# Shaping a minibinder for the ribosomal silencing factor RsfS

The site on RsfS, a protein from Pseudomonadota, poses a problem of mixed chemistry. Aromatic and aliphatic side chains lie beside acidic residues on its strands and arginines in and around a nearby helix. A binder has to cover the greasy parts without burying a charge that lacks a partner.

The target sequence is: MKNPPILAEQQTALAKTTLDDRKAENIVAINLVGKSSMAEAMLIATGTSRTHVLSLAEYTMQALKEAGAQIHGVEGTENGEWVLIDTGDIIVHIFQEEARELYRLDRLWAVNFDEPTDDEQLDLTANL

The starting design, a 63-residue helical minibinder, is: PSRMEEMKERLRRIAERLRARGVIEEAEILEQILREPPGDVSDEMYARYILKPAELIEEAARR

Predicted starting complex, target first:
């Protein structure tokens, strides 16, 4: 094998660059390792209109596909207030400003509910 | 009640329990989310990205 799968960190960087190049606002990356097994990272960004949100989603999906990522799911494109792209490795959320302020995903997922790290879990299992 | 209404009620109860335990900042986040949101969020999006982390926050608060 000479072409390994594109890693979550690489997907995150590519998606962040694409969103930035296309003028998304307030781009936030959240590490999900230890918080949730749904993905390794979550990106959250704001588009200035329904059309801008949909355009951001299209460009981001295209960039990820071209780099070898798989798109497992896309939701929210009918209304364009909250669109997500799920690659299996990362989740990219693109909101209009009002929806982002309403749902507060960046605040919600930033709360400290991390499970113990591998080191902490190893320490816990060593308590005999 | 619809699945969305059930999920909102579960979220409200989590916020109430967090507040009762003195976990105020987390409860306030959930209370802000419970304001009347737009109607285009799917049940699956709400369950996975809003309700699930709220449940995890409550579990962490019990530890």
């Amino acid at each position: 094998m000479k072409n390994p799968p594109i890693l979550a960190e690489q997907q995150t960087a590519l998606a962040k660059t694409t969103l930035d190049d296309r003028k998304a606002e307030n781009i936030v990356a959240i590490n999900l390792v230890g918080k949730s097994s749904m993905a390794e990272a979550m990106l959250i960004a704001t588009g200035t209109s329904r059309t801008h949100v949909l355009s951001l989603a299209e460009y981001t999906m295209q960039a990820l596909k071209e780099a070898g990522a798989q798109i497992h799911g896309v939701e929210g494109t009918e209304n364009g207030e909250w669109v997500l792209i799920d690659t299996g490795d990362i989740i990219v959320h693109i909101f209009q400003e009002e929806a982002r302020e309403l749902y507060r995903l960046d605040r919600l997922w930033a709360v400290n509910f991390d499970e113990p790290t591998d080191d902490e879990q190893l320490d816990l299992t060593a308590n005999l | 009640p619809s699945r969305m209404e059930e999920m909102k009620e579960r979220l409200r109860r989590i916020a109430e329990r967090l507040r009762a335990r003195g976990v105020i900042e987390e409860a306030e986040i959930l209370e802000q989310i419970l304001r009347e949101p737009p109607g285009d969020v799917s049940d699956e999006m709400y369950a996975r990205y809003i309700l699930k982390p709220a449940e995890l926050i409550e579990e962490a608060a019990r530890r």

All structures and effects on binding described here are computed, not measured. Each mutant is built on the best design so far and compared with it, and every mutation is in the binder.

## 1. p.Gln32Asn and p.Met45Tyr

This variant brings a large loss in predicted affinity. Binder Met45, in helix 3, lies against the target's Glu75, Trp82 and Leu84. Tyrosine adds a hydrogen bond to target Asp86 but gives up Trp82, while Asn32 in helix 2 settles against target Leu102. The whole binder shifts, and its Tyr49 also loses Trp82. The rigid ring may fit less well than flexible methionine, though the paired mutations cannot be separated.

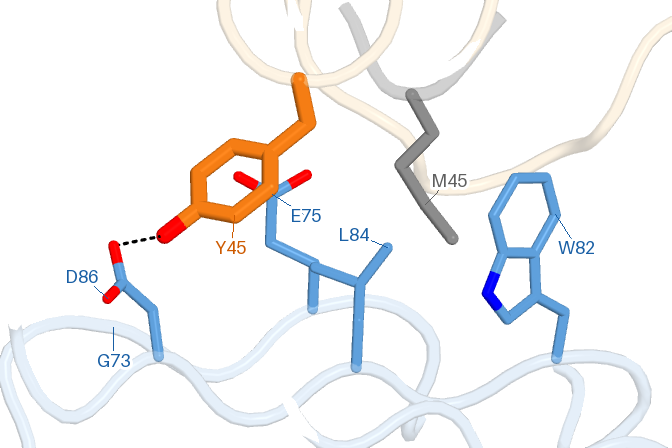
The p.Met45Tyr site with target Glu75, Trp82, Leu84 and Asp86; close-ups show the old side chain in gray, the new one in orange and target residues in blue. Dashes in these pictures mark polar contacts in a single prediction; the discussion ignores those that don't recur across predictions.

## 2. p.Ala60Leu

The predicted binding outlook for p.Ala60Leu is negative. Near the end of helix 3, alanine already touches the target's Phe113, and leucine reaches no new partner. The contacts do not explain the loss.

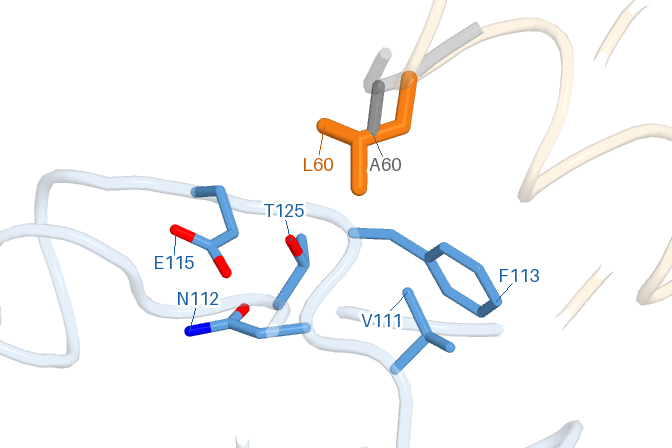
The p.Ala60Leu site with target Val111, Asn112 and Phe113.

## 3. p.Ile33Tyr and p.Leu56Phe

Together these mutations make predicted binding much weaker. Binder Ile33 in helix 2 rests on the target's Tyr103 and Arg104, and Leu56 in helix 3 on its Phe113. With aromatic rings at both positions, the binder has no reliable placement. Crowding is plausible, but either ring could be responsible.

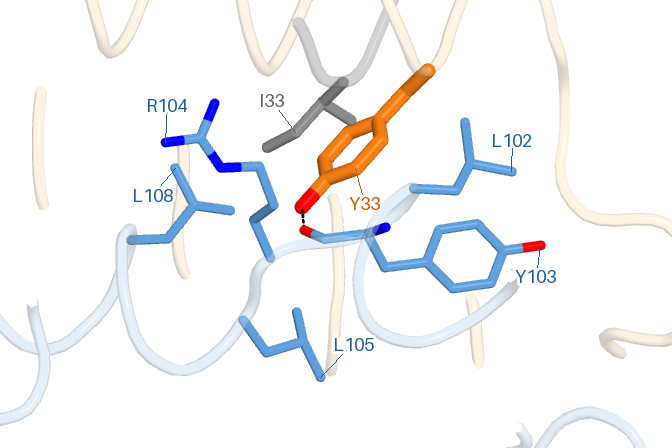
The p.Ile33Tyr site with target Leu102, Tyr103, Arg104 and Leu108.

## 4. p.Ile33Met

Predicted affinity falls sharply with this variant. Methionine keeps the target's Tyr103 but lets go of Arg104, and binder Val41 and Ile50 both lose touch with Tyr103. Isoleucine's compact, branched shape may organize the cluster around that ring in a way that hydrophobicity alone cannot.

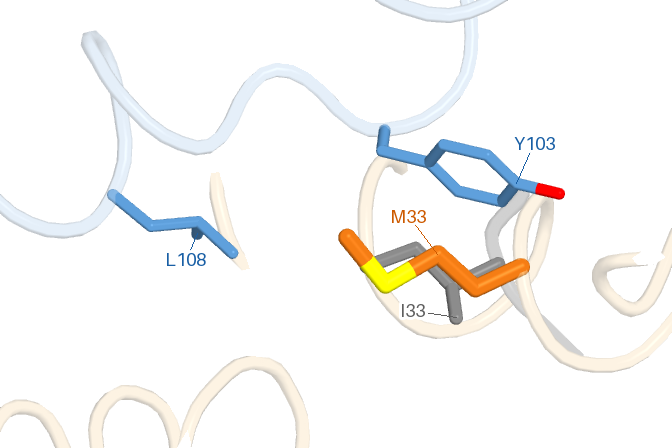
The p.Ile33Met site with target Tyr103 and Leu108, the old binder superimposed on the new pose.

## 5. p.Gln32Arg

For p.Gln32Arg, the modelled binding outlook is positive. Glutamine only grazes the target's Leu102 and Arg104. The longer arginine lies along Leu102 and donates a hydrogen bond to the backbone of target Glu101. Elsewhere, binder Glu25 forms a salt bridge with target Arg104, and binder Leu30 meets target Leu108. Helix 2 appears better seated, and the mutation is carried forward.

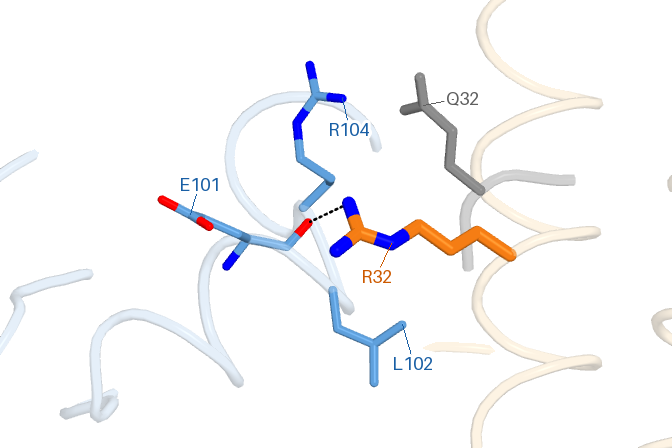
The p.Gln32Arg site with target Glu101, Leu102 and Arg104.

## 6. p.Arg48Leu

The p.Arg48Leu mutation makes computed binding weaker. Arg48 in helix 3 forms a salt bridge with the target's Asp86, whereas leucine merely brushes target Met38 and Trp109. The backbone hydrogen bond between binder Tyr49 and target Trp109 also disappears. Such faint nonpolar contact seems a poor trade for a charge pair.

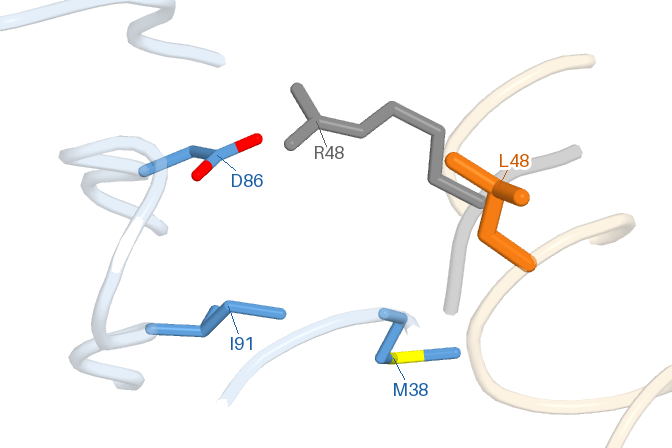
The p.Arg48Leu site with target Met38, Asp86 and Ile91.

## 7. p.Arg21Thr and p.Arg62Lys

This variant leaves predicted affinity about level. Neither position 21 in helix 1 nor position 62 in helix 3 holds a lasting contact with the target, before or after. Binder Tyr49 picks up target Leu105 without evident benefit, and the pair is not kept.

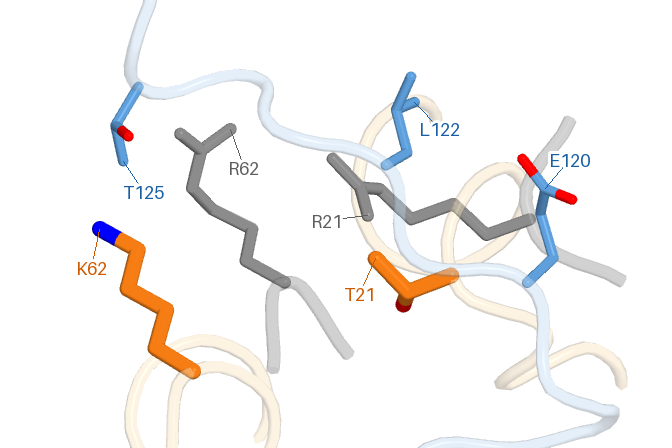
The p.Arg21Thr and p.Arg62Lys mutations with target Glu120, Leu122 and Thr125.

## 8. p.Tyr49Phe

The expected binding outlook for p.Tyr49Phe is neutral. Tyr49 in helix 3 sits among the target's Met38, Met42, Trp82, Leu84, Ile91 and His93. Phenylalanine keeps them all, adds target Leu105 and preserves the backbone hydrogen bond to target Trp109. The ring seems to do the work, with the hydroxyl dispensable. The best design so far retains tyrosine.

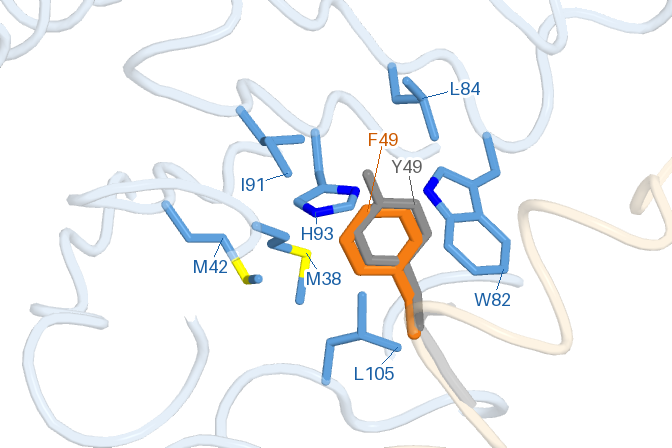
The p.Tyr49Phe site with target Met38, Met42, Trp82, Leu84, Ile91, His93 and Leu105.

## 9. p.Asp40Pro and p.Ile57Ala

These mutations make modelled binding far weaker. In the binder's loop, proline keeps Asp40's contact with target Asn79 and removes a negative charge near target Glu78. In helix 3, alanine cannot reach the target's Leu108, Val111 and Phe113, which Ile57 covers. Binder Tyr49 also loses its backbone hydrogen bond. Uncovering that hydrophobic patch is a likely cost, although proline may also distort the loop.

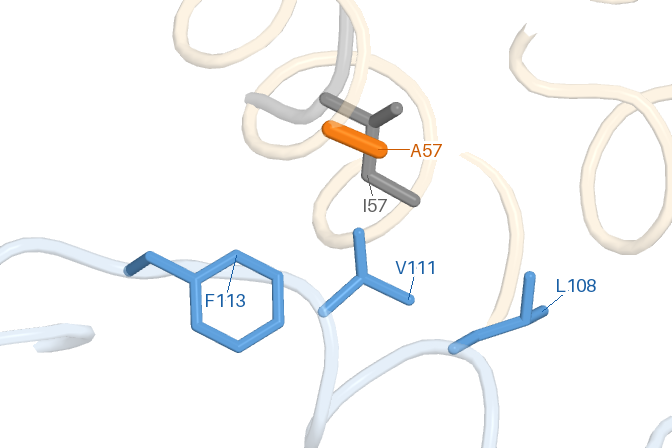
The p.Ile57Ala site with target Leu108, Val111 and Phe113.

## 10. p.Glu26Thr

With p.Glu26Thr, predicted affinity stays roughly at parity. Glu26 in helix 2 makes a salt bridge with the target's Arg107 and touches its Val111, while threonine just skims target Leu108. Unlike the bridge at binder position 48, this one appears expendable, perhaps because water competes for it. Glutamate stays.

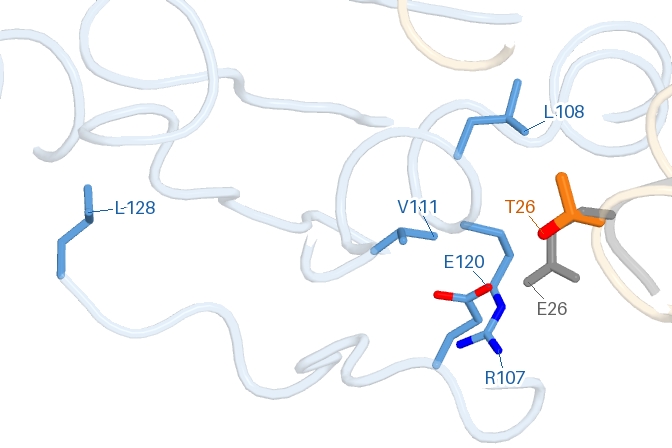
The p.Glu26Thr site with target Arg107, Leu108 and Val111.

## 11. p.Glu36Ser

The computed binding outlook for p.Glu36Ser is positive. Both the old and new side chains touch the target's Leu102 from the loop after helix 2, so the contacts offer no explanation. A small, neutral residue may be easier to hold beside leucine than a carboxylate. Ser36 joins Arg32 in the best design so far.

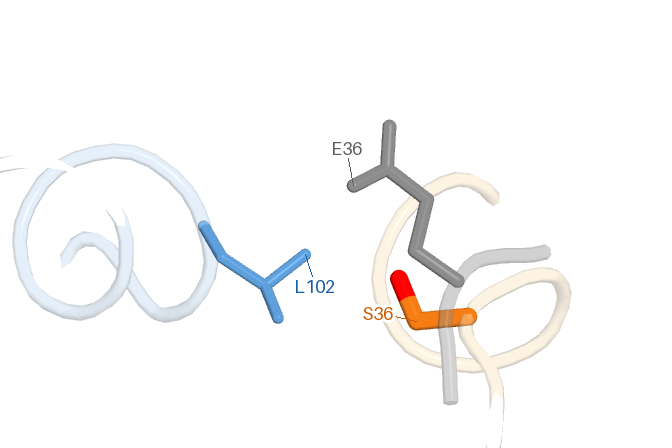
The p.Glu36Ser site with target Leu102.

## 12. p.Ile29Tyr

Introducing p.Ile29Tyr makes predicted binding much weaker. Ile29 in helix 2 nestles against the target's Arg104, Arg107 and Leu108. With tyrosine, no dependable bound arrangement emerges, suggesting that the ring is too large for the space between the helices.

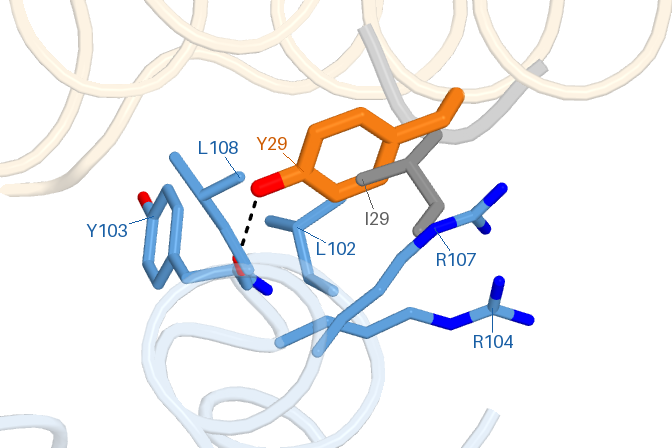
The p.Ile29Tyr site with target Arg104, Arg107 and Leu108.

## 13. p.Pro53Leu

This variant suffers a steep drop in predicted affinity. Pro53 in helix 3 sits against the target's Leu108 and Trp109, and leucine leaves the binder's position uncertain. The chains probably approach too closely here to admit a longer side chain.

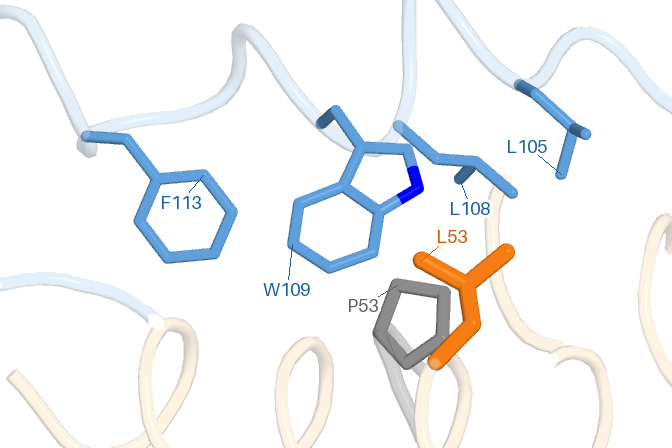
The p.Pro53Leu site with target Leu108, Trp109 and Phe113.

## 14. p.Ile57Val

The modelled binding outlook for p.Ile57Val is negative. One carbon shorter, valine still meets the target's Leu108 and Val111 but misses Phe113. This single mutation suggests that isoleucine's reach matters, consistent with the larger loss in the mutant containing Ala57.

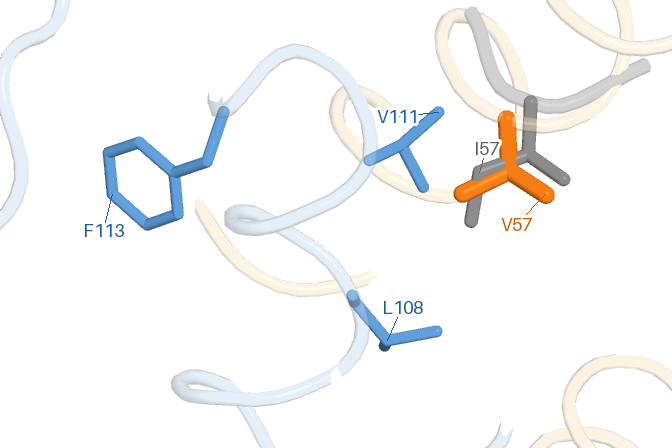
The p.Ile57Val site with target Leu108, Val111 and Phe113.

## 15. p.Arg21Leu and p.Pro53Ala

The pair makes predicted binding stronger. Binder position 21 still has no stable target partner. Ala53 keeps target Trp109 and releases Leu108, while binder Lys52 now leans on Trp109 too. Alanine is small and restores the backbone NH that proline lacks, which may suit this helix. Leu21 could help indirectly, however, so neither earns sole credit. Both are carried forward.

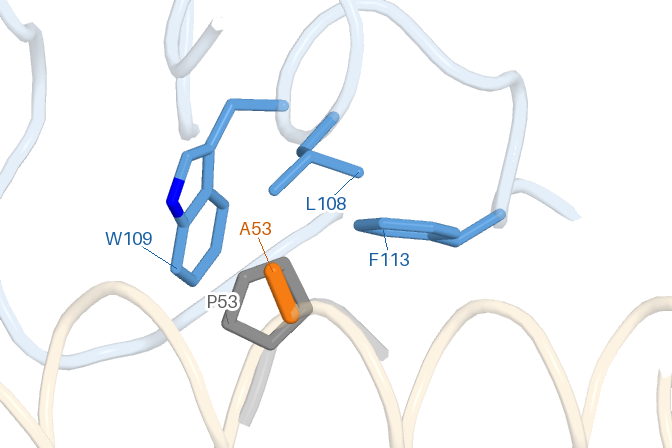
The p.Pro53Ala site with target Leu108, Trp109 and Phe113.

## 16. p.Glu55Gln and p.Ala60Leu

Predicted affinity is about unchanged for this variant. Position 55 in helix 3 stays clear of the target with either residue. Leu60 touches target Asn112 as well as Phe113, but binder Ile57 loses Phe113 and binder Glu26 loses target Val111, so gains and losses may cancel. The milder outcome than for p.Ala60Leu alone could reflect Gln55 or the mutations adopted since. The pair is not kept.

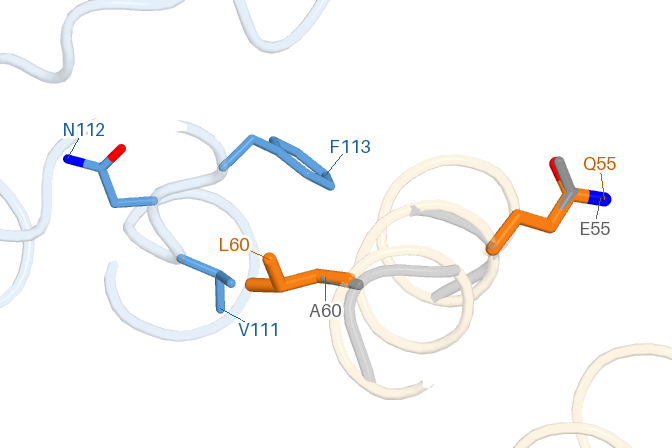
The p.Ala60Leu and p.Glu55Gln mutations with target Val111, Asn112 and Phe113.

## The resulting design

The best design overall is mutant 15, carrying p.Arg21Leu, p.Gln32Arg, p.Glu36Ser and p.Pro53Ala. It is predicted to bind far better than the start, and its interface is modelled with confidence. In this complex, binder Arg32 lies near the like-charged target Arg104 and no longer shows its hydrogen bond to target Glu101, so the reason for its benefit remains tentative.

Its sequence is: PSRMEEMKERLRRIAERLRALGVIEEAEILERILRSPPGDVSDEMYARYILKAAELIEEAARR

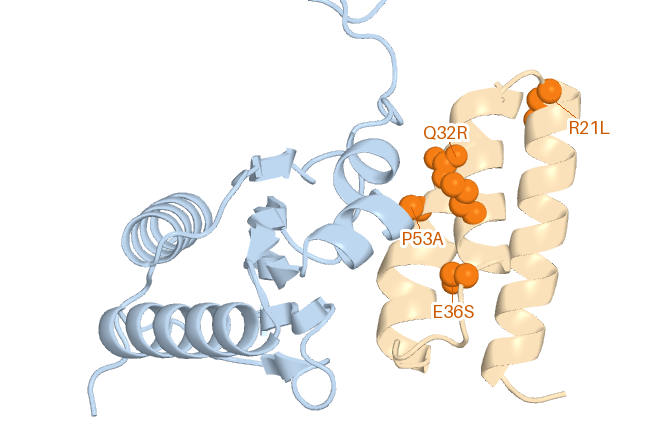
The final complex, with the target in pale blue, the binder in pale orange and side chains that differ from the start as orange spheres.

## What RsfS wants from a binder

The predictions favor closely fitted hydrophobic side chains. Against the target's strands, they favor an aromatic ring at binder position 49, either tyrosine or phenylalanine, with Met45 retained beside it. Isoleucine is preferred at binder positions 29 and 33, facing the target's Leu102 to Leu108 stretch, and at 57, where it spans target Leu108, Val111 and Phe113. Binder position 53, against target Trp109, should stay small, and enlarging Ala60 brings no predicted benefit.

Among polar positions, the predictions favor binder Arg48 opposite target Asp86, with Arg32 and Ser36 near target Leu102, while the binder's Glu26 salt bridge looks optional. They argue against extra bulk at binder positions 29 and 53, replacing Ile33 even with methionine, shortening Ile57, and trading the charge of Arg48 for a nonpolar side chain.